Designing an antibody Fv against bis(5'-nucleosyl)-tetraphosphatase

The target is bis(5'-nucleosyl)-tetraphosphatase (asymmetrical) from Gammaproteobacteria.

Target sequence: MTCVFCAIAAEQLPAERIYEDEHFIVLLDIFPLRPAHVLIVSREHAPFLKDLSSAASEQLLQLAQRMAAALRAAGYGEQGINFLINDGPTSNQHVPHLHLHLIPRRSGDVMPLLWRALTRFLPLARKRIEARLATEAQQLREALRNV

Starting Fv, with each chain numbered sequentially: VH: DVQLQESGPSLVKPSQTLSLTCSVTGDQVEYRSWSWIRKFPGNRLEYMGYVYISGSAKYNPSLKSRISITRDTSKNQYYLDLNSVTTEDTATYYCANAAGTYWGQGTLVTVSA VL: DIVLTQSPATLSVTPGNSVSLSCRASQSIDDFFHWYQQKSHESPRLLIKAASERLSGIPSRFSGSGSGTDFTLSINSVETEDFGMYFCQQVYTSPRTFGGGTKLEIK

This is the structural model for those sequences.
């Protein structure tokens, strides 16, 4: 079974790419914890942060800053964004392939966030979630043009 | 649906620059990664490189100092420039998306004195 | 660079018979592997992605198999429209590379 992120990088799996360069692909998490939950995914198969090439690691935070600006311009995470790398199985890394989460936060979201963390992989409301993801991707692509 | 069309000269002299245009319809050029591929006489295919959504490009190392792939989002086109050509660069040139699901019709470019 | 070796170089077949085309990679590429068809005066057409996944609109007589280094394209009951060139491609690492092709021709 091939890594899902490697298959996306190789164009074997369809994905709505918000941004892409030599080192990274930016996607929305299809099992989001919050609206507009962004993933910055390395193109190389680097299971852990230490495995990321020097060239890619030097550019990661700059891309994260640009994506955070796009999120805020689109109205997500205006008062906060969690930046999170799950680096190892006990940290909830489901796919052993480096991806940086940007999770837009808002006031009062702790209990819904805990609920999503417990239920996000269940097949609940999948069509509605997929429609929202398409809208969020379009919003972010538009915002990215201006940042 | 997405359509690609190559355009440019069919004859280029050695040492000159080969310049080709791919016109994209049915999609925006900045929403996908796009590639150039060539087919030599004798049916050998070579992946030349491609331009990412970011606008940066990745090239086959065999061509790295001679090749440039760029795009113009206002014209919805992307381009191939291959410098210092020789007769060994005679081939049919194709534009395609990075997934390989859409291809242009191909354009034969002959490099001859 | 990953070298893809296709065999045979030419395959002659009577329509209605079945054939298999082989492609071997110089290193393991998992299933990051595609098959293309190119008929005379046409552009390449992607048939099979990920070694075995047939693209929409591709007849069911085409099937792909293999993983790692050895890959096979099978055509059951070849039709006259199937004659032409077949190329394999790896997308495991840059630069992406193609095999040398197998010409499928009428016997």
């Amino acid at each position: 079974m091939t890594c899902v992120f490697c298959a996306i990088a190789a164009e074997q799996l369809p994905a709505e790419r918000i941004y892409e360069d030599e080192h990274f692909i930016v996607l929305l998490d299809i099992f989001p914890l919050r609206p507009a939950h962004v993933l910055i995914v390395s193109r190389e198969h680097a299971p852990f942060l230490k495995d990321l090439s020097s060239a890619a690691s030097e550019q990661l935070l700059q891309l994260a800053q640009r994506m955070a600006a796009a999120l805020r311009a689109a109205g997500y995470g205006e008062q906060g964004i969690n930046f999170l790398i799950n680096d190892g199985p006990t940290s909830n890394q489901h796919v052993p392939h480096l991806h940086l989460h940007l999770i837009p936060r808002r006031s009062g979201d702790v209990m819904p966030l805990l609920w999503r963390a417990l239920t996000r992989f269940l097949p609940l409301a999948r069509k509605r979630i997929e429609a929202r993801l398409a809208t969020e991707a379009q919003q972010l692509r538009e915002a990215l043009r201006n940042v | 649906d997405v359509q690609l069309q190559e355009s440019g000269p069919s004859l280029v002299k050695p040492s000159q620059t080969l310049s080709l245009t791919c016109s994209v319809t049915g999609d925006q050029v900045e929403y996908r990664s796009w590639s150039w591929i060539r087919k030599f006489p004798g049916n050998r295919l070579e992946y030349m490189g491609y331009v990412y959504i970011s606008g940066s490009a990745k090239y086959n190392p065999s061509l790295k100092s001679r090749i440039s792939i760029t795009r113009d989002t206002s014209k919805n086109q992307y381009y191939l420039d291959l410098n210092s050509v020789t007769t060994e660069d005679t081939a049919t040139y194709y534009c395609a998306n990075a997934a390989g699901t859409y291809w242009g019709q191909g354009t034969l470019v002959t490099v001859s004195a | 660079d990953i070298v893809l070796t296709q065999s045979p170089a030419t395959l002659s077949v009577t329509p209605g018979n079945s054939v298999s085309l082989s492609c071997r990679a110089s290193q393991s590429i998992d299933d990051f592997f595609h098959w293309y068809q190119q008929k005379s005066h046409e552009s390449p057409r992607l048939l099979i992605k990920a070694a075995s996944e047939r693209l929409s609109g591709i007849p069911s007589r085409f099937s792909g198999s293999g993983s790692g280094t050895d890959f096979t394209l099978s055509i059951n009951s070849v039709e006259t429209e199937d004659f032409g060139m077949y190329f394999c491609q790896q997308v495991y690492t840059s630069p992406r590379t193609f095999g040398g092709g197998t010409k499928l021709e009428i016997k």

All the structures and binding effects described here come from computation, and none has been measured.

The first trial substitutes heavy-chain Y31A, and the variant is predicted to bind much more weakly than its parent, the starting design. In the parent, this CDR-H1 tyrosine lies against target R141 and hydrogen-bonds to target R145, both in a helix. An aromatic ring offers a broad surface to an arginine, and alanine supplies neither that surface nor a hydroxyl. The variant cannot be placed reliably on the target, which suggests that the tyrosine is an anchor. Y31 stays.

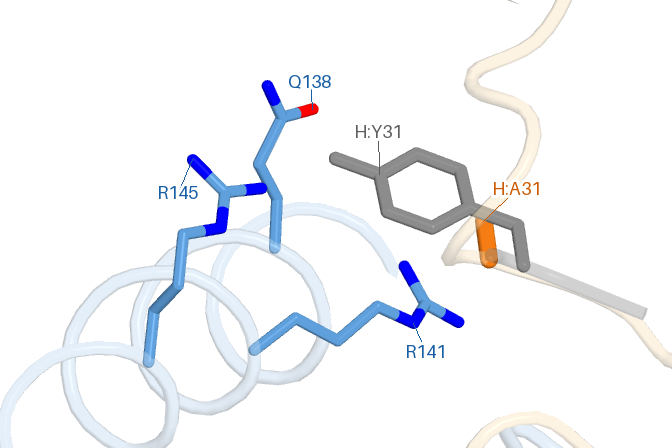
Heavy-chain Y31A near target Q138, R141 and R145, with the old side chain in gray, the new one in orange and target residues in blue. Dashes in these pictures mark polar contacts in a single prediction; the text goes by what most predictions agree on, which may be fewer bonds.

With heavy-chain S33N, the design is predicted to bind more tightly. The CDR-H1 serine hydrogen-bonds to target E20, while the longer asparagine reaches both E20 and E11. Its amide can donate hydrogen bonds to neighboring carboxylates without bringing a charge of its own. That apparently outweighs the loss of packing between heavy-chain A99 and target E11, and this variant becomes the parent.

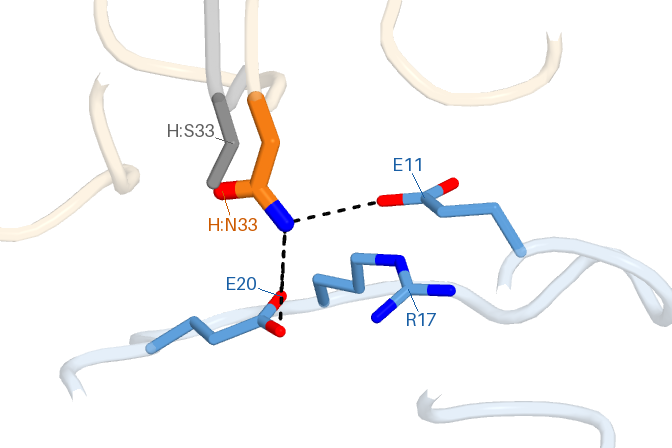
Heavy-chain S33N with target E11, R17 and E20.

The next trial combines heavy-chain Q28S, Y52E and S54K with light-chain V91L, and the result is predicted to bind far more weakly. No dependable binding arrangement emerges, so only the parent's contacts can guide us. There, heavy-chain Y52 in CDR-H2 rests against target E20, D21, E22 and R43, and S54 hydrogen-bonds to the backbone of target E20. A glutamate at 52 would face a mostly acidic patch, and a lysine at 54 lacks the serine hydroxyl. Heavy-chain Q28 only grazes target R145, while light-chain V91 touches target A10 and Q12. The blame cannot be divided among the substitutions, and none is kept.

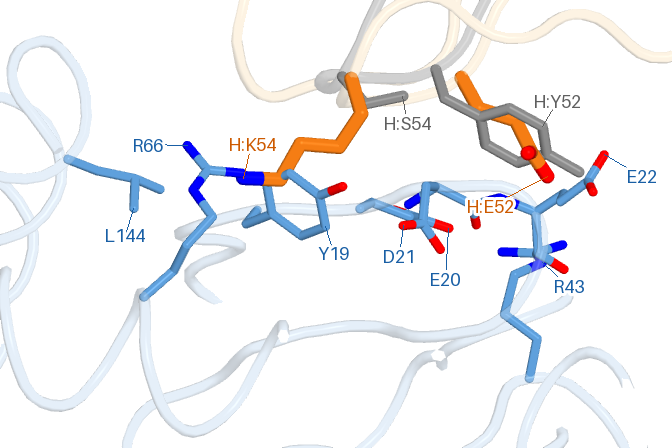
Heavy-chain Y52E and S54K laid onto the parent's pose, near target Y19, E20, D21, E22 and R43.

Heavy-chain E30D gives a design that is predicted to bind more tightly. Both glutamate and aspartate at this CDR-H1 position form a salt bridge with target R145, so the contacts do not explain the gain. Possibly the shorter side chain gives up less freedom of movement in forming the bridge. D30 is carried forward.

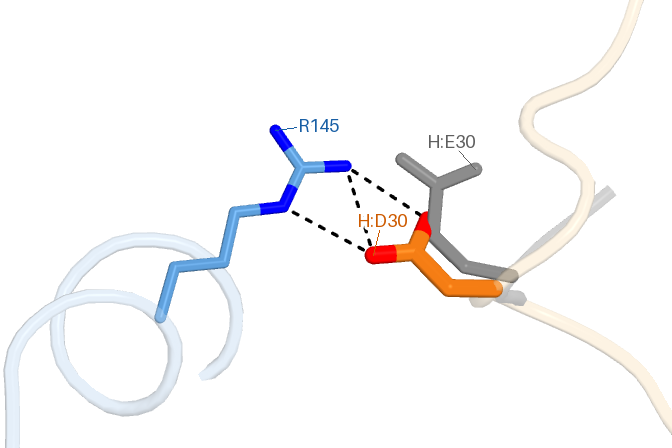
Heavy-chain E30D beside target R145.

When heavy-chain Q28E, N33Y and A98G are made together with light-chain D30I, the Fv is predicted to bind much more weakly. It has no well-defined position on the target. A bulky tyrosine replaces the amide that links target E11 and E20, and glycine removes the CDR-H3 methyl group that lies against E11. Either could be costly. Heavy-chain Q28 and light-chain D30 have little or no contact in the parent, but their substitutions cannot be cleared on this evidence. The parent is unchanged.

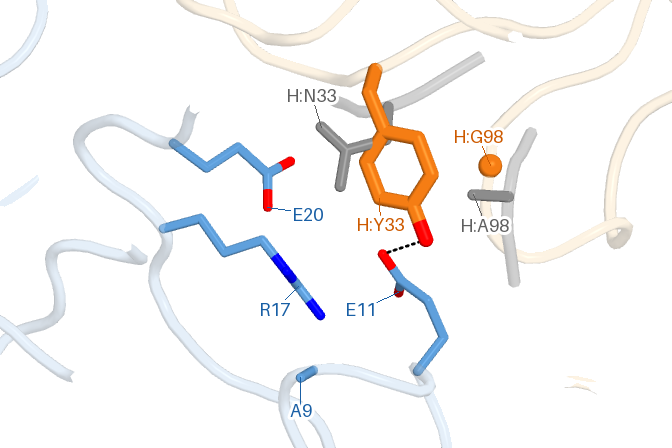
Heavy-chain N33Y and A98G with target A9, E11, R17 and E20.

A variant carrying heavy-chain Y31A, Y52R and S54R plus light-chain D30P is predicted to bind far more weakly. Its placement is too uncertain to give new contacts. It loses heavy-chain Y31, which in this parent leans on target R141 and hydrogen-bonds to E142, and that substitution was already damaging alone. The arginines might seem suited to the acidic stretch from target E20 to E22, but this trial cannot separate their effects, or the proline's, from the loss of the tyrosine. The whole set is dropped.

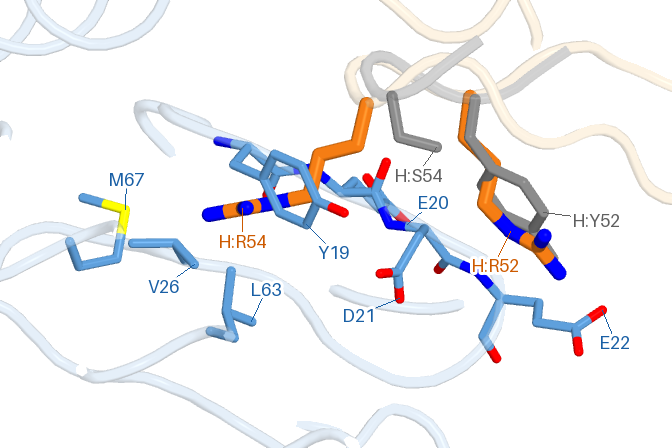
Heavy-chain Y52R and S54R laid onto the parent's pose, near target Y19, E20, D21 and E22.

Light-chain F32Y is predicted to bind more weakly than the parent. The CDR-L1 phenylalanine nestles among target T2, C6, A7, A10 and Q12, around a short helix with small, largely nonpolar side chains. Tyrosine keeps C6, A10 and Q12 but loses T2 and A7, and light-chain V91 loses its contact with target A10. The added hydroxyl probably shifts the ring without finding a partner in return. F32 is retained.

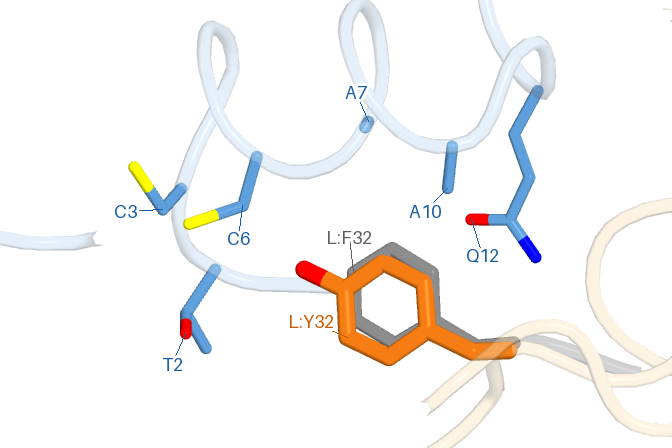
Light-chain F32Y among target T2, C3, C6, A7, A10 and Q12.

Pairing heavy-chain Q28R with light-chain D30Q yields a variant that is predicted to bind more tightly. Where the heavy-chain glutamine only brushed target R145, arginine forms a salt bridge with E142, although it also sits close to the positive R145. The new light-chain glutamine makes a faint contact with target T2. Elsewhere, heavy-chain R32 comes near the like-charged target R141, and light-chain D31 loses a backbone hydrogen bond to target Q12. The salt bridge is a plausible source of the gain, but neither substitution is tested alone. Both enter the parent.

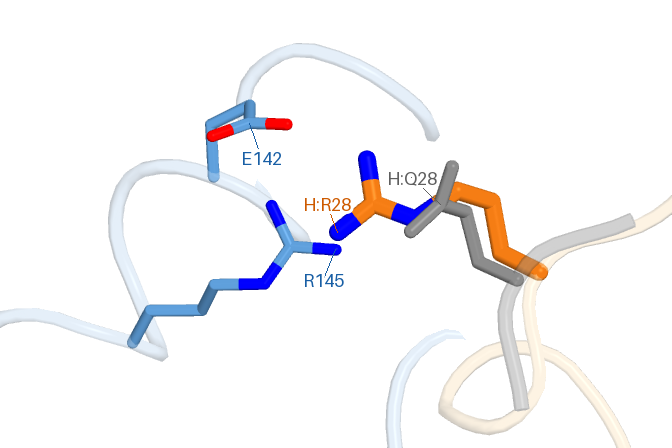
Heavy-chain Q28R with target E142 and R145.

After heavy-chain A99Y, the design is predicted to bind more weakly. The CDR-H3 alanine scarcely reaches target E11, whereas tyrosine spreads across E11, Q12 and P14. The contacts alone do not account for the result, though the ring may fit this loop awkwardly or shield polar groups from water. Touching more of the target is no guarantee of improvement, and A99 remains.

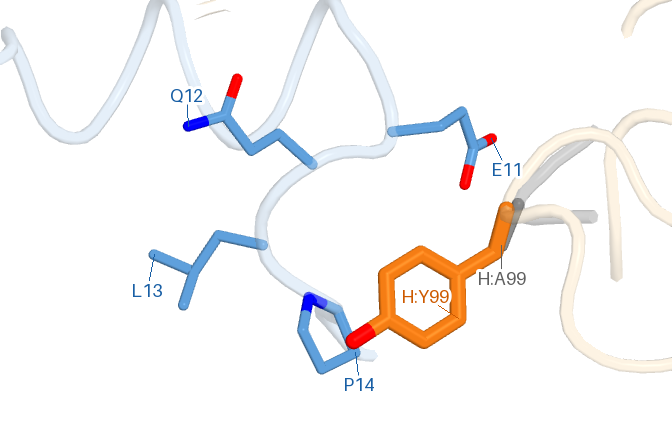
Heavy-chain A99Y with target E11, Q12, L13 and P14.

On its own, heavy-chain S54R is predicted to bind much more weakly. Arginine still lies against target Y19 and D21 and preserves the backbone-to-backbone hydrogen bond with E20. However, it loses the serine's additional hydrogen bond to the E20 backbone and gains no salt bridge from the nearby acids. Light-chain D31 recovers its backbone bond to target Q12, evidently without compensating. A small hydroxyl seems to suit this strand better than a long positive side chain, which may also have mattered in the earlier combinations containing S54K or S54R. The serine stays.

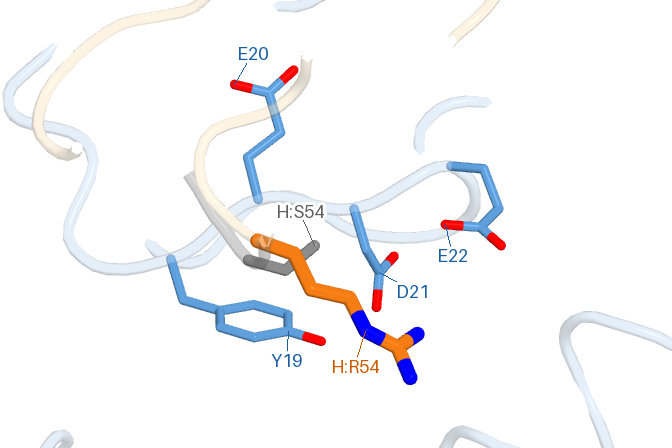
Heavy-chain S54R along target Y19, E20, D21 and E22.

Light-chain D31N is predicted to bind about as tightly as the parent. Both residues hydrogen-bond to target T2. Asparagine gives up some packing against T2 and adds a backbone hydrogen bond to target Q12, an apparently even exchange. The negative charge seems dispensable at this CDR-L1 position, but with nothing gained the parent keeps D31.

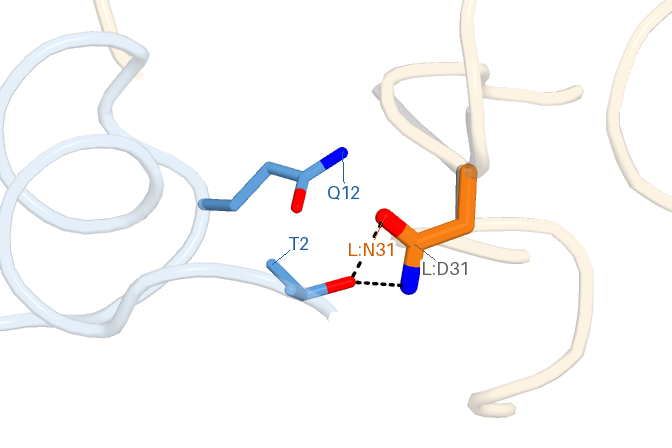
Light-chain D31N with target T2 and Q12.

For light-chain R96K, predicted binding is essentially unchanged. The CDR-L3 arginine hydrogen-bonds to the backbone of target A10, while lysine keeps the positive charge and only skims that residue. This hydrogen bond may therefore contribute little overall. R96 is left in place.

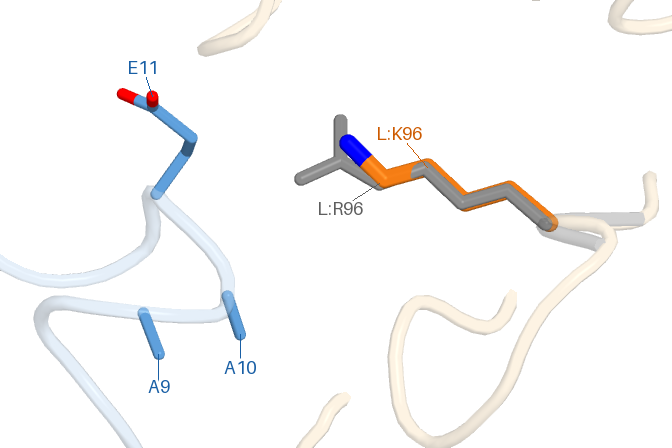
Light-chain R96K near target A9, A10 and E11.

Heavy-chain Y52F, I53M and A98Y, together with light-chain Q30E, give a design that is predicted to bind more tightly. Heavy-chain F52 covers target E20, D21, E22 and R43 just as tyrosine did, so those contacts do not need the hydroxyl. The flexible M53 adds target I18 to the isoleucine's contacts with R17, Y19 and E20, though a backbone hydrogen bond to E20 is lost. Y98 extends beyond target E11 to A10, as light-chain V91 loses touch with A10. Light-chain E30 remains only loosely associated with target T2, and heavy-chain R32 no longer crowds target R141. Broader packing and less repulsion could both help, but the credit belongs to the set, which becomes the new parent.

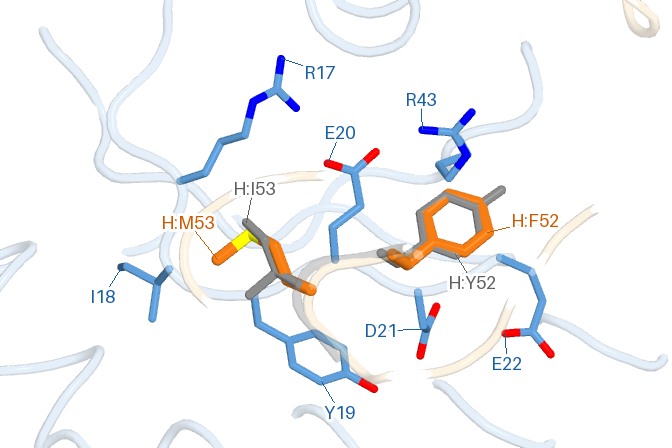
Heavy-chain I53M and Y52F with target R17, I18, Y19, E20, D21, E22 and R43.

With heavy-chain A99K and light-chain K49Q, the Fv is predicted to bind about as well as before. The heavy-chain lysine lies along target E11 and hydrogen-bonds to its backbone, with no salt bridge. In the light-chain framework, glutamine preserves the hydrogen bond that K49 makes to the backbone of target Q12, while light-chain V91 loses contact with Q12. The substitutions may each be neutral or may offset one another, and neither is adopted.

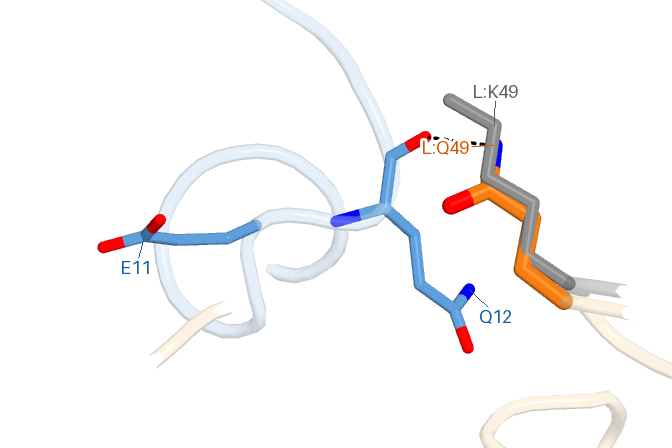
Light-chain K49Q with target E11 and Q12.

A trial of heavy-chain D30N, N33R and Y50H with light-chain F32L produces a variant predicted to bind far more weakly. It settles into no trustworthy complex. In the heavy chain, N30 lacks the charge for the salt bridge to target R145, and R33 puts a much longer side chain where asparagine fits between target E11 and E20. Light-chain L32 removes the flat ring that sits against the helix around target C6. Heavy-chain Y50 has only a marginal contact with target R43. Several supports are disturbed at once, so no single cause can be named, and the parent stands.

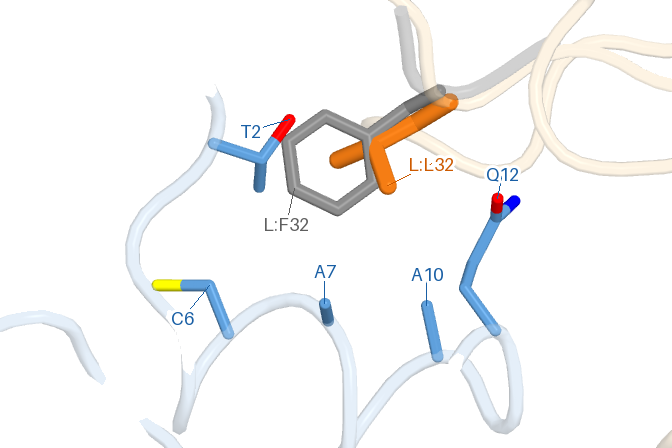
Light-chain F32L with target T2, C6, A7, A10 and Q12.

Heavy-chain N33D combined with heavy-chain Y98L is predicted to bind much more weakly. Aspartate has nearly the shape of asparagine, but it replaces hydrogen bonds to target E11 and E20 with a negative charge close to both. Leucine keeps the contact with target E11 and loses A10. Nearby, heavy-chain A99 gains packing against target E11, light-chain D31 takes over from F33 in making a backbone bond to target Q12, and light-chain V91 loses contact with Q12. Repulsion is the likeliest explanation, although the leucine may contribute. Neither substitution is kept.

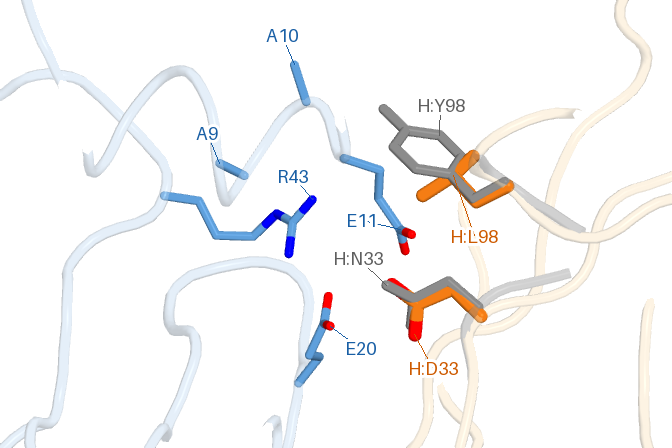
Heavy-chain N33D and Y98L with target A9, A10, E11, E20 and R43.

The best design overall carries heavy-chain Q28R, E30D, S33N, Y52F, I53M and A98Y, plus light-chain D30E. It is predicted to bind much more tightly than the starting Fv, with a confidently modelled interface.

Final sequence: VH: DVQLQESGPSLVKPSQTLSLTCSVTGDRVDYRNWSWIRKFPGNRLEYMGYVFMSGSAKYNPSLKSRISITRDTSKNQYYLDLNSVTTEDTATYYCANYAGTYWGQGTLVTVSA VL: DIVLTQSPATLSVTPGNSVSLSCRASQSIEDFFHWYQQKSHESPRLLIKAASERLSGIPSRFSGSGSGTDFTLSINSVETEDFGMYFCQQVYTSPRTFGGGTKLEIK

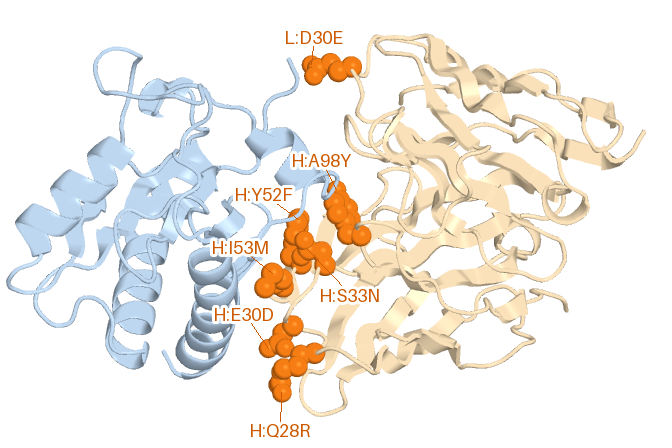
The final complex, with the target in pale blue, the binder in pale orange and side chains that differ from the start as orange spheres.

At the target helix bearing R141 and R145, the predictions favor an aromatic residue at heavy-chain 31 and a short acid at heavy-chain 30. Arginine at heavy-chain 28 is less certain, since it arrived with another substitution and its bridge to target E142 is absent from the final model. Between target E11 and E20, they favor a neutral hydrogen-bond donor, asparagine, at heavy-chain 33. Along target R17 to E22, they favor serine at heavy-chain 54 to bond with the backbone, with an aromatic ring at 52 and methionine at 53 supported as part of a combination. Around target C6 to Q12, they favor phenylalanine at light-chain 32 and, again as part of that combination, tyrosine at heavy-chain 98.

Light-chain 31 and 96 tolerate the conservative substitutions tried. The predictions argue against trimming heavy-chain Y31 to alanine, adding a hydroxyl to light-chain F32, placing tyrosine at heavy-chain 99 and, probably, putting an acid at heavy-chain 33. They also argue against a long basic side chain at heavy-chain 54, however inviting the target's nearby acids look.